# Fitting a minibinder to a TerB family protein

The binder covers a mostly helical surface of its target, a TerB family tellurite resistance protein, where nonpolar side chains lie alongside charged groups and acidic loops.

Target sequence: MLSMFKRKKREAQAAVAVMTNRDLMQAVVFGAFYVAAADGDLSAAEMAKLEKLISNTPELKGFGPELGNTMDLAEKAFTEGGARILRQRAEKELADLAHSPSDAITVINIMLTIADEDGIGAEEMVILEKSAKIMGLNLKDYL

Starting minibinder, 78 residues: QEEEEEEEEEEQQKQIRMLIIPIMLYFFMRRARKNGDLTAEGFKKFLKKNEDYDDKELAFGMKQFKSRKKRFLKLFKQ

A model of the two together, with the target as the first chain:
């Protein structure tokens, strides 16, 4: 009886963790592609190659099929509407993190890392400032 | 009770960071391929730029770099 009760508690906690990981994973994927596309050097062919590599990574199977679905949506957004439609989807996914400061901080730091190779370009800075604001952060706290 | 929830959130965040490392790797390799710093040391600096990864997370990242570099270069040379 007691072991069954503990098992049910662990199952409920795992379900919450999966839901949290999904929102974060979606924001990471779209946020990463959003800043990567800002330099204008990311082609639809490169995005398809990145999607293939990421979706086939065994270590990411813990995210389940949602990772592959998210990667497909990001590629589709870019292919159909370029950086503009990818931005609209990324901003929606980033907004879902406004209630979770630790997840928002994780995502803004990932985006900063991807953007900042030899300094952050002006278009990348605009994207980062808006992304931080959407998630309830002040970008200068992370620069 | 609040302490247990905070510890579970911290452990969850560490698990999430570990899962994100392979994603970060492919974005690193895409840019580093063009800019000439496609090395294990380059990826380590990339990971440490904005996050405080521990030794286990960094070791996992280095293993991912070593195992994935060839496949990445093969796909991106086409």
């Amino acid at each position: 009886m007691l072991s069954m009760f503990k098992r049910k508690k662990r199952e409920a906690q795992a379900a919450v963790a999966v839901m949290t990981n999904r929102d974060l994973m979606q924001a990471v994927v779209f946020g990463a592609f959003y800043v990567a596309a800002a330099d204008g050097d990311l082609s639809a062919a490169e995005m398809a190659k990145l999607e293939k590599l990421i979706s086939n990574t065994p270590e990411l199977k813990g995210f389940g099929p949602e990772l592959g679905n998210t990667m497909d949506l990001a590629e589709k957004a870019f292919t159909e509407g370029g950086a503009r439609i990818l931005r609209q989807r990324a901003e929606k996914e980033l907004a879902d993190l406004a209630h979770s400061p630790s997840d928002a901080i994780t995502v803004i730091n990932i985006m900063l890392t991807i953007a900042d190779e030899d300094g952050i370009g002006a278009e990348e800075m605009v994207i980062l400032e808006k992304s931080a604001k959407i998630m309830g952060l002040n970008l200068k706290d992370y620069l | 009770q609040e302490e247990e929830e905070e510890e579970e959130e911290e452990e969850q965040q560490k698990q999430i960071r570990m899962l994100i490392i392979p994603i970060m790797l492919y974005f690193f390799m895409r840019r580093a391929r063009k800019n000439g710093d496609l090395t294990a040391e380059g990826f380590k600096k990339f990971l440490k730029k904005n996050e405080d990864y521990d030794d286990k997370e960094l070791a996992f990242g280095m293993k991912q770099f070593k195992s994935r570099k060839k496949r990445f270069l093969k796909l991106f040379k086409q």

All structures and binding outcomes here are computed, not measured. Each variant is made from the best design so far, called the baseline, and compared with it. Mutations are always in the binder and carry forward only when a variant becomes the baseline.

## 1. What does Phe72→Trp do?

Prediction: The variant greatly underperforms the starting design in silico. Phe72, in binder helix 3, rests against target Leu53. With the larger tryptophan ring, no reliable binding arrangement emerges, so its contacts are unknown.

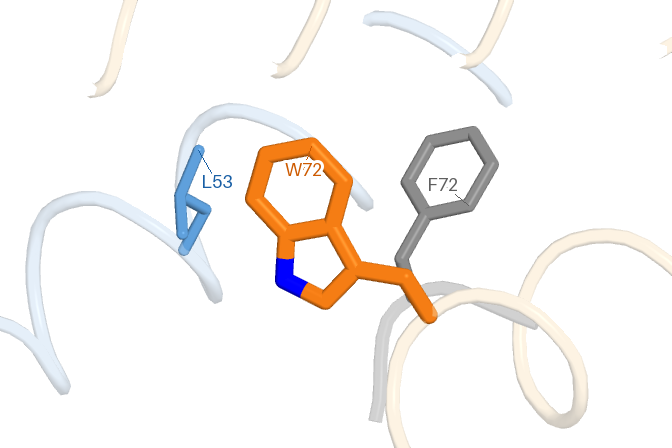
Phe72→Trp beside target Leu53, with the old side chain gray, the new one orange and target residues blue. Here and below, any dashes link polar atoms that lie close in one sampled model; the description keeps to bonds found in a majority of the models.

## 2. How does Phe72→Leu fare?

Prediction: Leucine is predicted to impair binding severely. It offers target Leu53 a smaller, nonaromatic partner, and the binder cannot be placed with confidence. Nonpolar character alone seems insufficient here.

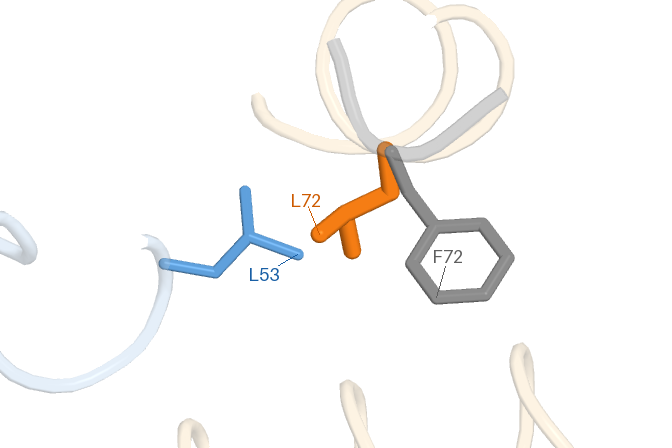
Phe72→Leu near target Leu53, overlaid on the baseline pose.

## 3. What about Phe72→Met?

Prediction: This variant also underperforms badly in silico, leaving the complex uncertain. Methionine is flexible, yet it cannot stand in for the original ring. Together, these substitutions suggest that phenylalanine's particular shape suits either target Leu53 or the binder's own fold.

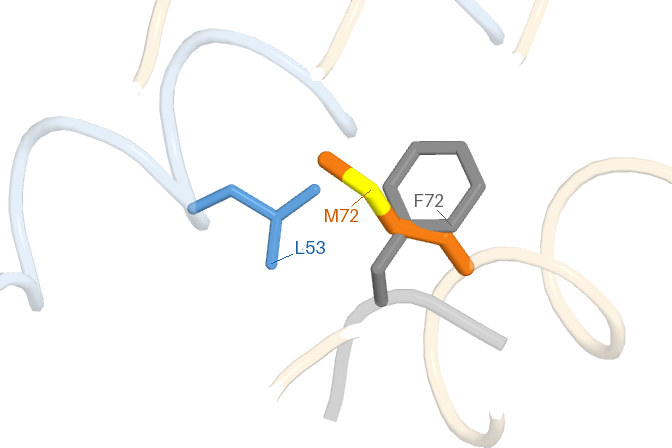
Phe72→Met beside target Leu53.

## 4. What follows from Phe27→Leu?

Prediction: The mutation is predicted to impair binding sharply. From binder helix 1, Phe27 nestles among target Ala32, Phe33, Ala36 and Ile114. Leucine yields no dependable pose, perhaps because it fills this nonpolar pocket less well than a flat ring.

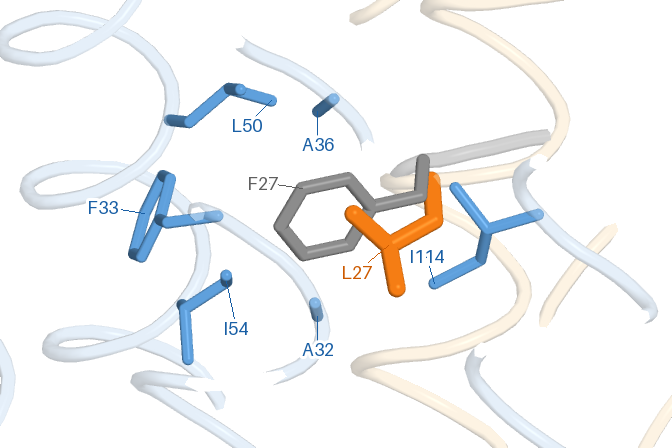
Phe27→Leu overlaid on the baseline pose, among target Ala32, Phe33, Ala36 and Ile114.

## 5. How does Arg31→Ile affect binding?

Prediction: In silico, it underperforms by a wide margin. Arg31 in binder helix 1 hydrogen-bonds to the target backbone at Ile114 and Ala115, touches Glu117 and forms a salt bridge with Glu124. Isoleucine's side chain cannot make those polar bonds, which may explain why the binder's placement becomes unclear.

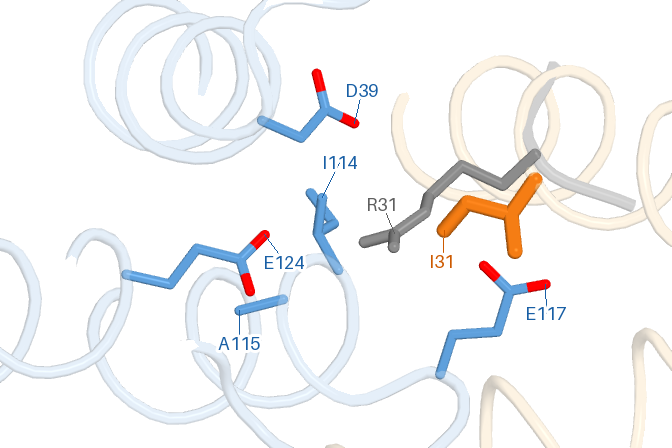
Arg31→Ile overlaid on the baseline pose, near target Ile114, Ala115, Glu117 and Glu124.

## 6. What happens with Phe27→Tyr?

Prediction: Tyrosine is predicted to impair binding greatly, and no trustworthy complex results. It keeps the ring but adds a hydroxyl, which may be costly to bury in the target's nonpolar pocket.

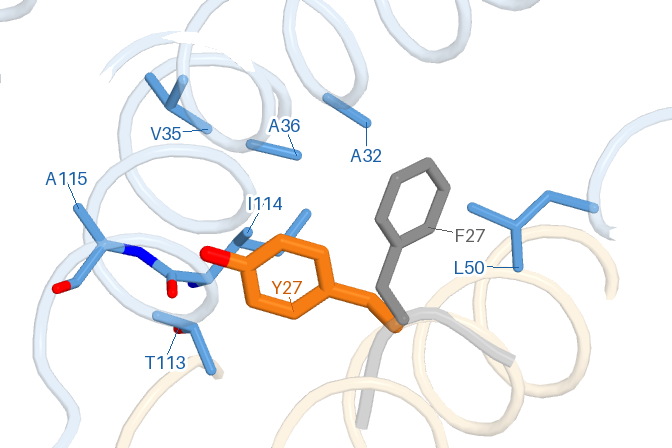
Phe27→Tyr overlaid on the baseline pose, near target Ala32, Val35, Ala36 and Ile114.

## 7. What do Ile23→Met and Glu51→Phe do together?

Prediction: The pair strongly underperforms in silico. Ile23 in binder helix 1 touches target Val28 and Leu60, while Glu51 in a binder loop hydrogen-bonds to target Asn109. Phenylalanine cannot supply that bond, but the new pose is uncertain and neither mutation can be blamed alone.

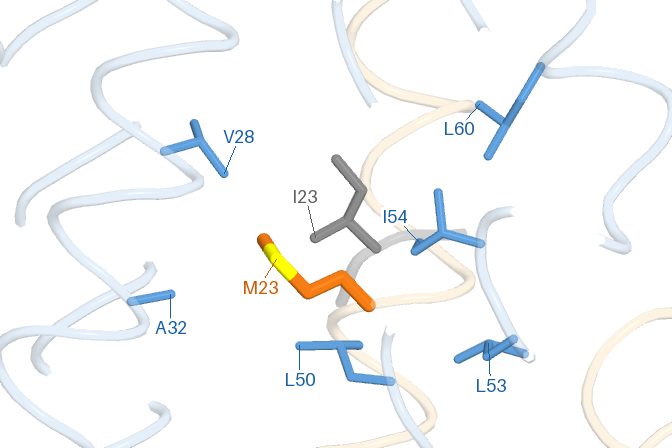
Ile23→Met among target Val28, Leu50, Ile54 and Leu60.

## 8. How does Pro22→Leu fare?

Prediction: Leucine is predicted to improve binding greatly, and this variant becomes the baseline. Pro22 in binder helix 1 touches target Leu60; leucine keeps that contact and reaches Thr57. Proline lacks the backbone hydrogen that helical bonding uses, so the gain may reflect a more regular helix as well as added packing.

The wider interface shifts too. Binder Gln15 now meets target Gly62 and Phe63, and binder Ile16 trades target Asn21 for Met25. Binder Tyr26 leaves target Ile54, and binder Arg31 loses its bond to the target's Ile114 backbone.

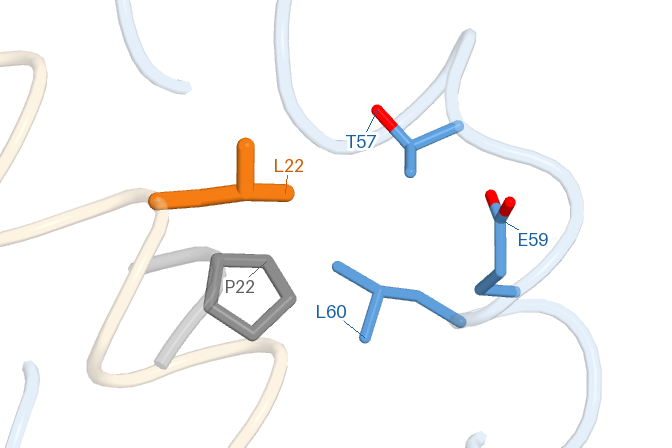
Pro22→Leu beside target Thr57, Glu59 and Leu60.

## 9. What comes of pairing Met18→Leu with Lys49→Arg?

Prediction: The variant roughly matches the baseline in silico and is not kept. In binder helix 1, either residue at position 18 touches target Glu59. In helix 2, arginine gives up lysine's salt bridge and packing with target Asp116, keeps the bond to its backbone and adds one to the Thr113 backbone. These changes may offset each other.

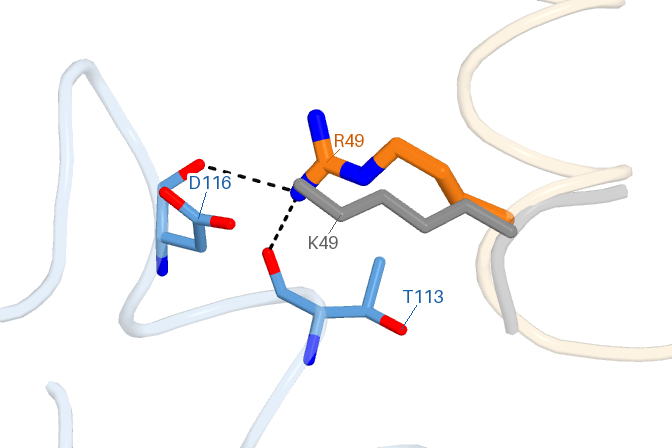
Lys49→Arg beside target Thr113 and Asp116.

## 10. What does Tyr26→Trp do?

Prediction: It is predicted to impair binding. Tyr26 in binder helix 1 lies against target Leu50 and hydrogen-bonds to the Glu46 backbone. Tryptophan touches target Phe33, Glu46 and Leu50 but loses that bond, suggesting that broader packing does not repay the loss.

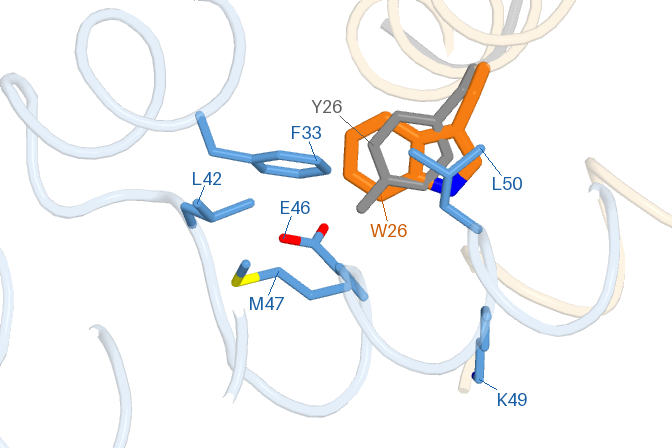
Tyr26→Trp among target Phe33, Glu46 and Leu50.

## 11. How do Met24→Ser and Arg31→Tyr fare together?

Prediction: They underperform heavily in silico. In the baseline's helix 1, Met24 covers target Ile110, Thr113 and Ile114, and Arg31 touches target Glu117. The variant has no well-defined pose; lost nonpolar bulk, lost positive charge or both could be responsible.

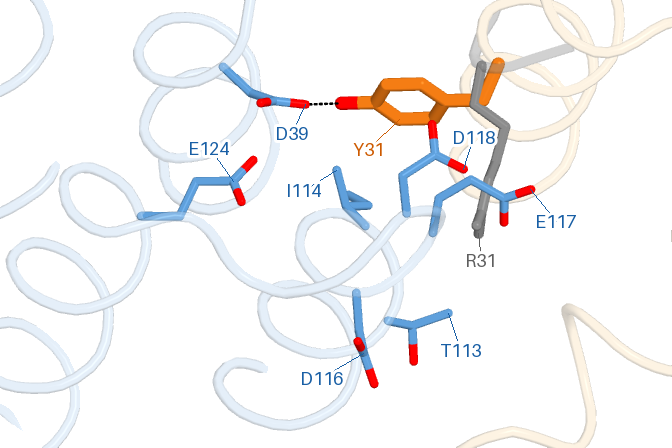
Arg31→Tyr near target Asp39, Ile114, Glu117 and Glu124.

## 12. What is the effect of Lys49→Leu?

Prediction: Leucine underperforms the baseline in silico. It rests on target Thr113 but forfeits lysine's salt bridge and hydrogen bond with Asp116. This acidic target loop appears to prefer a positively charged hydrogen-bond donor.

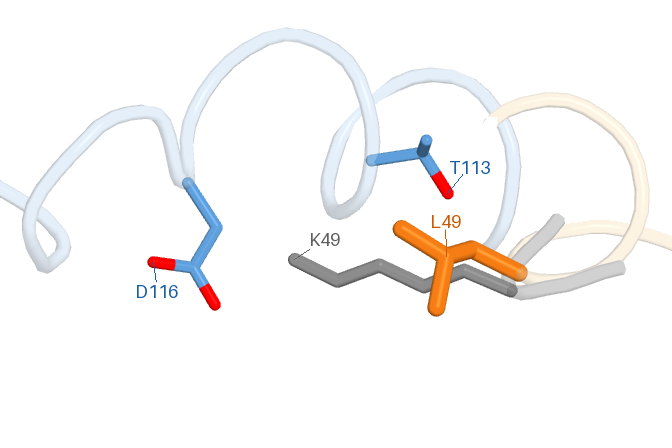
Lys49→Leu beside target Thr113 and Asp116.

## 13. What about Gln15→Trp?

Prediction: This mutation is predicted to impair binding. From binder helix 1, both side chains touch target Gly62 and Phe63. Binder Asn50 loses contact with target Thr113, but the contacts offer no clear explanation.

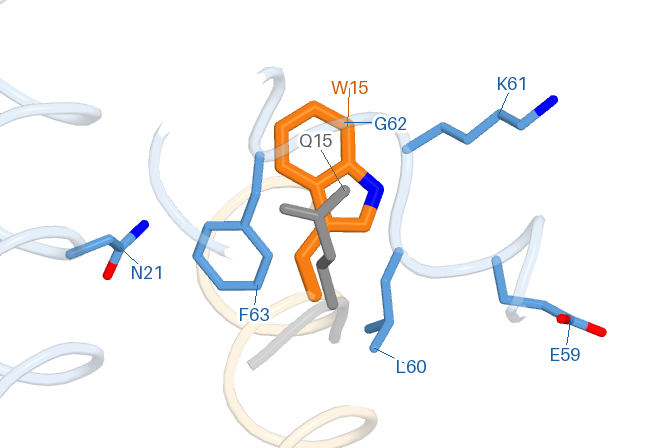
Gln15→Trp near target Leu60, Gly62 and Phe63.

## 14. What happens with Met24→Tyr plus Arg33→His?

Prediction: Together they are predicted to impair binding severely, and the binding geometry is unresolved. In binder helix 1, tyrosine may fit poorly against target Ile110, Thr113 and Ile114, while the shorter, mostly neutral histidine is unlikely to keep arginine's salt bridge to target Glu46. Their effects cannot be separated.

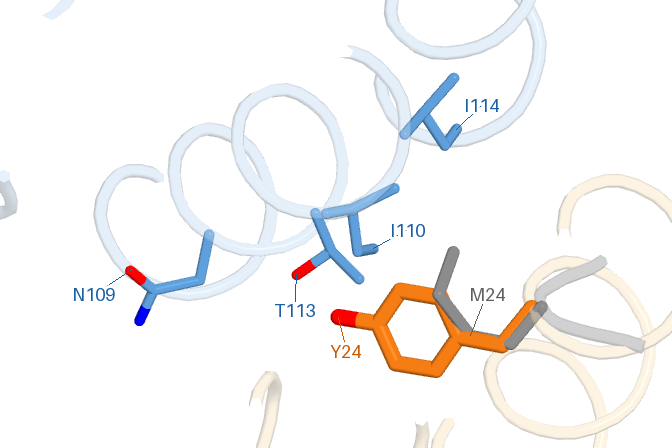
Met24→Tyr overlaid on the baseline pose, near target Asn109, Ile110, Thr113 and Ile114.

## 15. How does Arg30→Gln affect binding?

Prediction: In silico, glutamine underperforms arginine. At this site in binder helix 1, it still bonds to the target's Asp41 backbone and touches Leu42, but the salt bridge to Glu46 becomes a hydrogen bond. Charge seems to matter, since extra packing by binder Tyr26 and Phe27 does not compensate, though hydrogen bonds from binder Tyr26 and Arg68 also disappear.

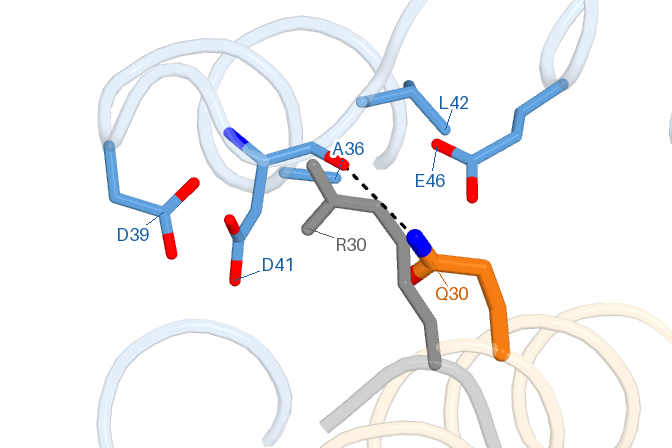
Arg30→Gln near target Asp41, Leu42 and Glu46.

## 16. What do Gln15→Ile and Phe27→Tyr do together?

Prediction: The combination is predicted to impair binding. Binder Ile15 adds target Leu60 to the Gly62 and Phe63 contacts, while binder Tyr27 keeps target Ala36 and Ile114 but loses Ala32 and Phe33. Binder Leu19 also sheds packing. A poorer pocket fit would agree with variant 6, although neither mutation is isolated on this baseline.

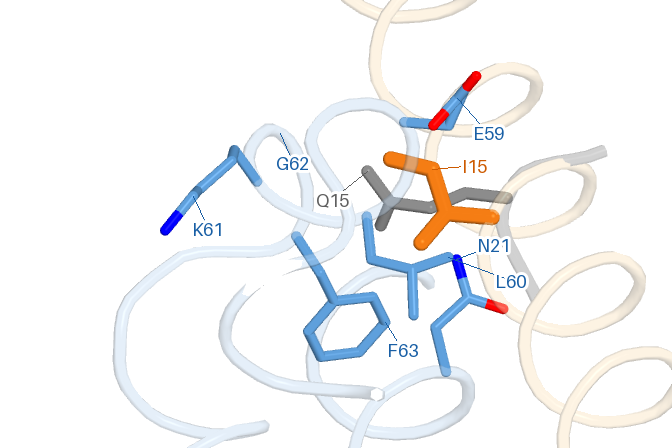
Gln15→Ile near target Leu60, Gly62 and Phe63.

## 17. What follows from Phe27→Val?

Prediction: Valine underperforms by a large margin in silico. It reaches only target Ile114, losing Ala32, Phe33 and Ala36. Along with the leucine and tyrosine results, this points to a pocket that favors a wholly nonpolar ring.

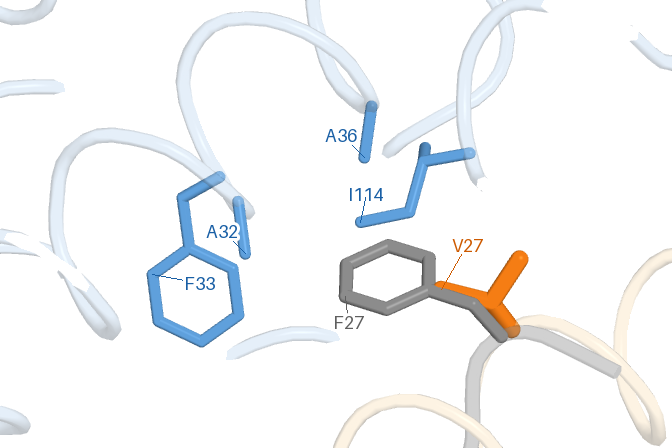
Phe27→Val among target Ala32, Phe33, Ala36 and Ile114.

## 18. What comes of pairing Ile16→Met with Lys49→Arg?

Prediction: The pair outperforms the baseline in silico, and both mutations are kept. In binder helix 1, the longer methionine retains target Leu24, Met25 and Phe63 and adds Asn21. Binder Arg49 again bonds to the target backbone at Thr113 and Asp116, without lysine's salt bridge. Binder Gln15 gains hydrogen bonds to the backbone of target Gly62 and Phe63. Variant 9 hints that methionine contributes, but neither mutation is tested alone, so the credit belongs to the pair.

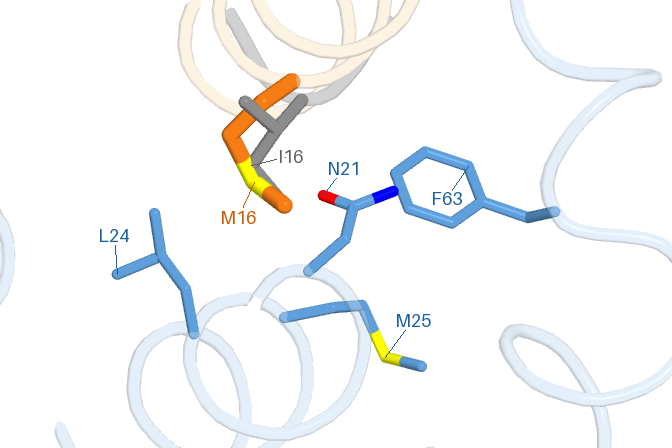
Ile16→Met among target Asn21, Leu24, Met25 and Phe63.

## Which design comes out best?

Variant 18, carrying Ile16→Met, Pro22→Leu and Lys49→Arg, far outperforms the starting design in silico, and its interface is modelled with confidence.

Final sequence: QEEEEEEEEEEQQKQMRMLIILIMLYFFMRRARKNGDLTAEGFKKFLKRNEDYDDKELAFGMKQFKSRKKRFLKLFKQ

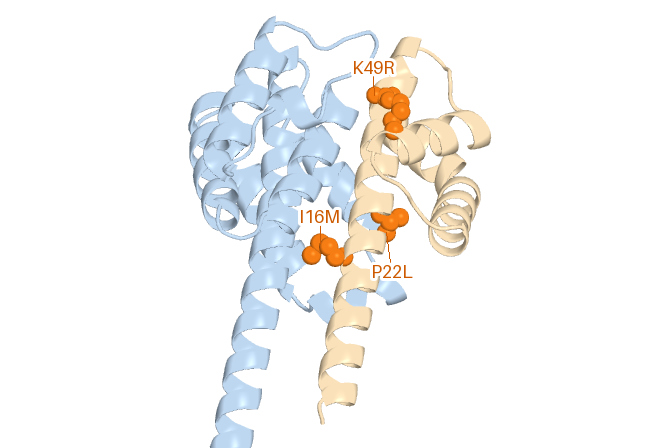
The final complex, with the target pale blue, the binder pale orange and the side chains changed from the start as orange spheres.

## What does this target want from a binder?

The predictions favor a nonpolar face along binder helix 1, formed by Met16, Leu19, Ile20, Leu22, Ile23, Met24 and Phe27. Leucine in place of proline at position 22 is the clearest single gain. Phe27 suits the pocket around target Phe33, Tyr26 combines packing with a hydrogen bond, and Phe72 in helix 3 covers target Leu53.

Around that core, the predictions favor positive charges and hydrogen-bond donors. Binder Arg30 and Arg33 pair with target Glu46, binder Arg31 lies against target Glu117, and binder Gln15 and Arg49 bond to the target backbone.

They disfavor shrinking or hydroxylating binder Phe27, placing tryptophan at position 15 or 26, and removing the charge at 30, 31 or 49. Replacing Phe72 is also disfavored, at least in the starting design. Changes to Met24 look risky, although they occur only alongside other mutations.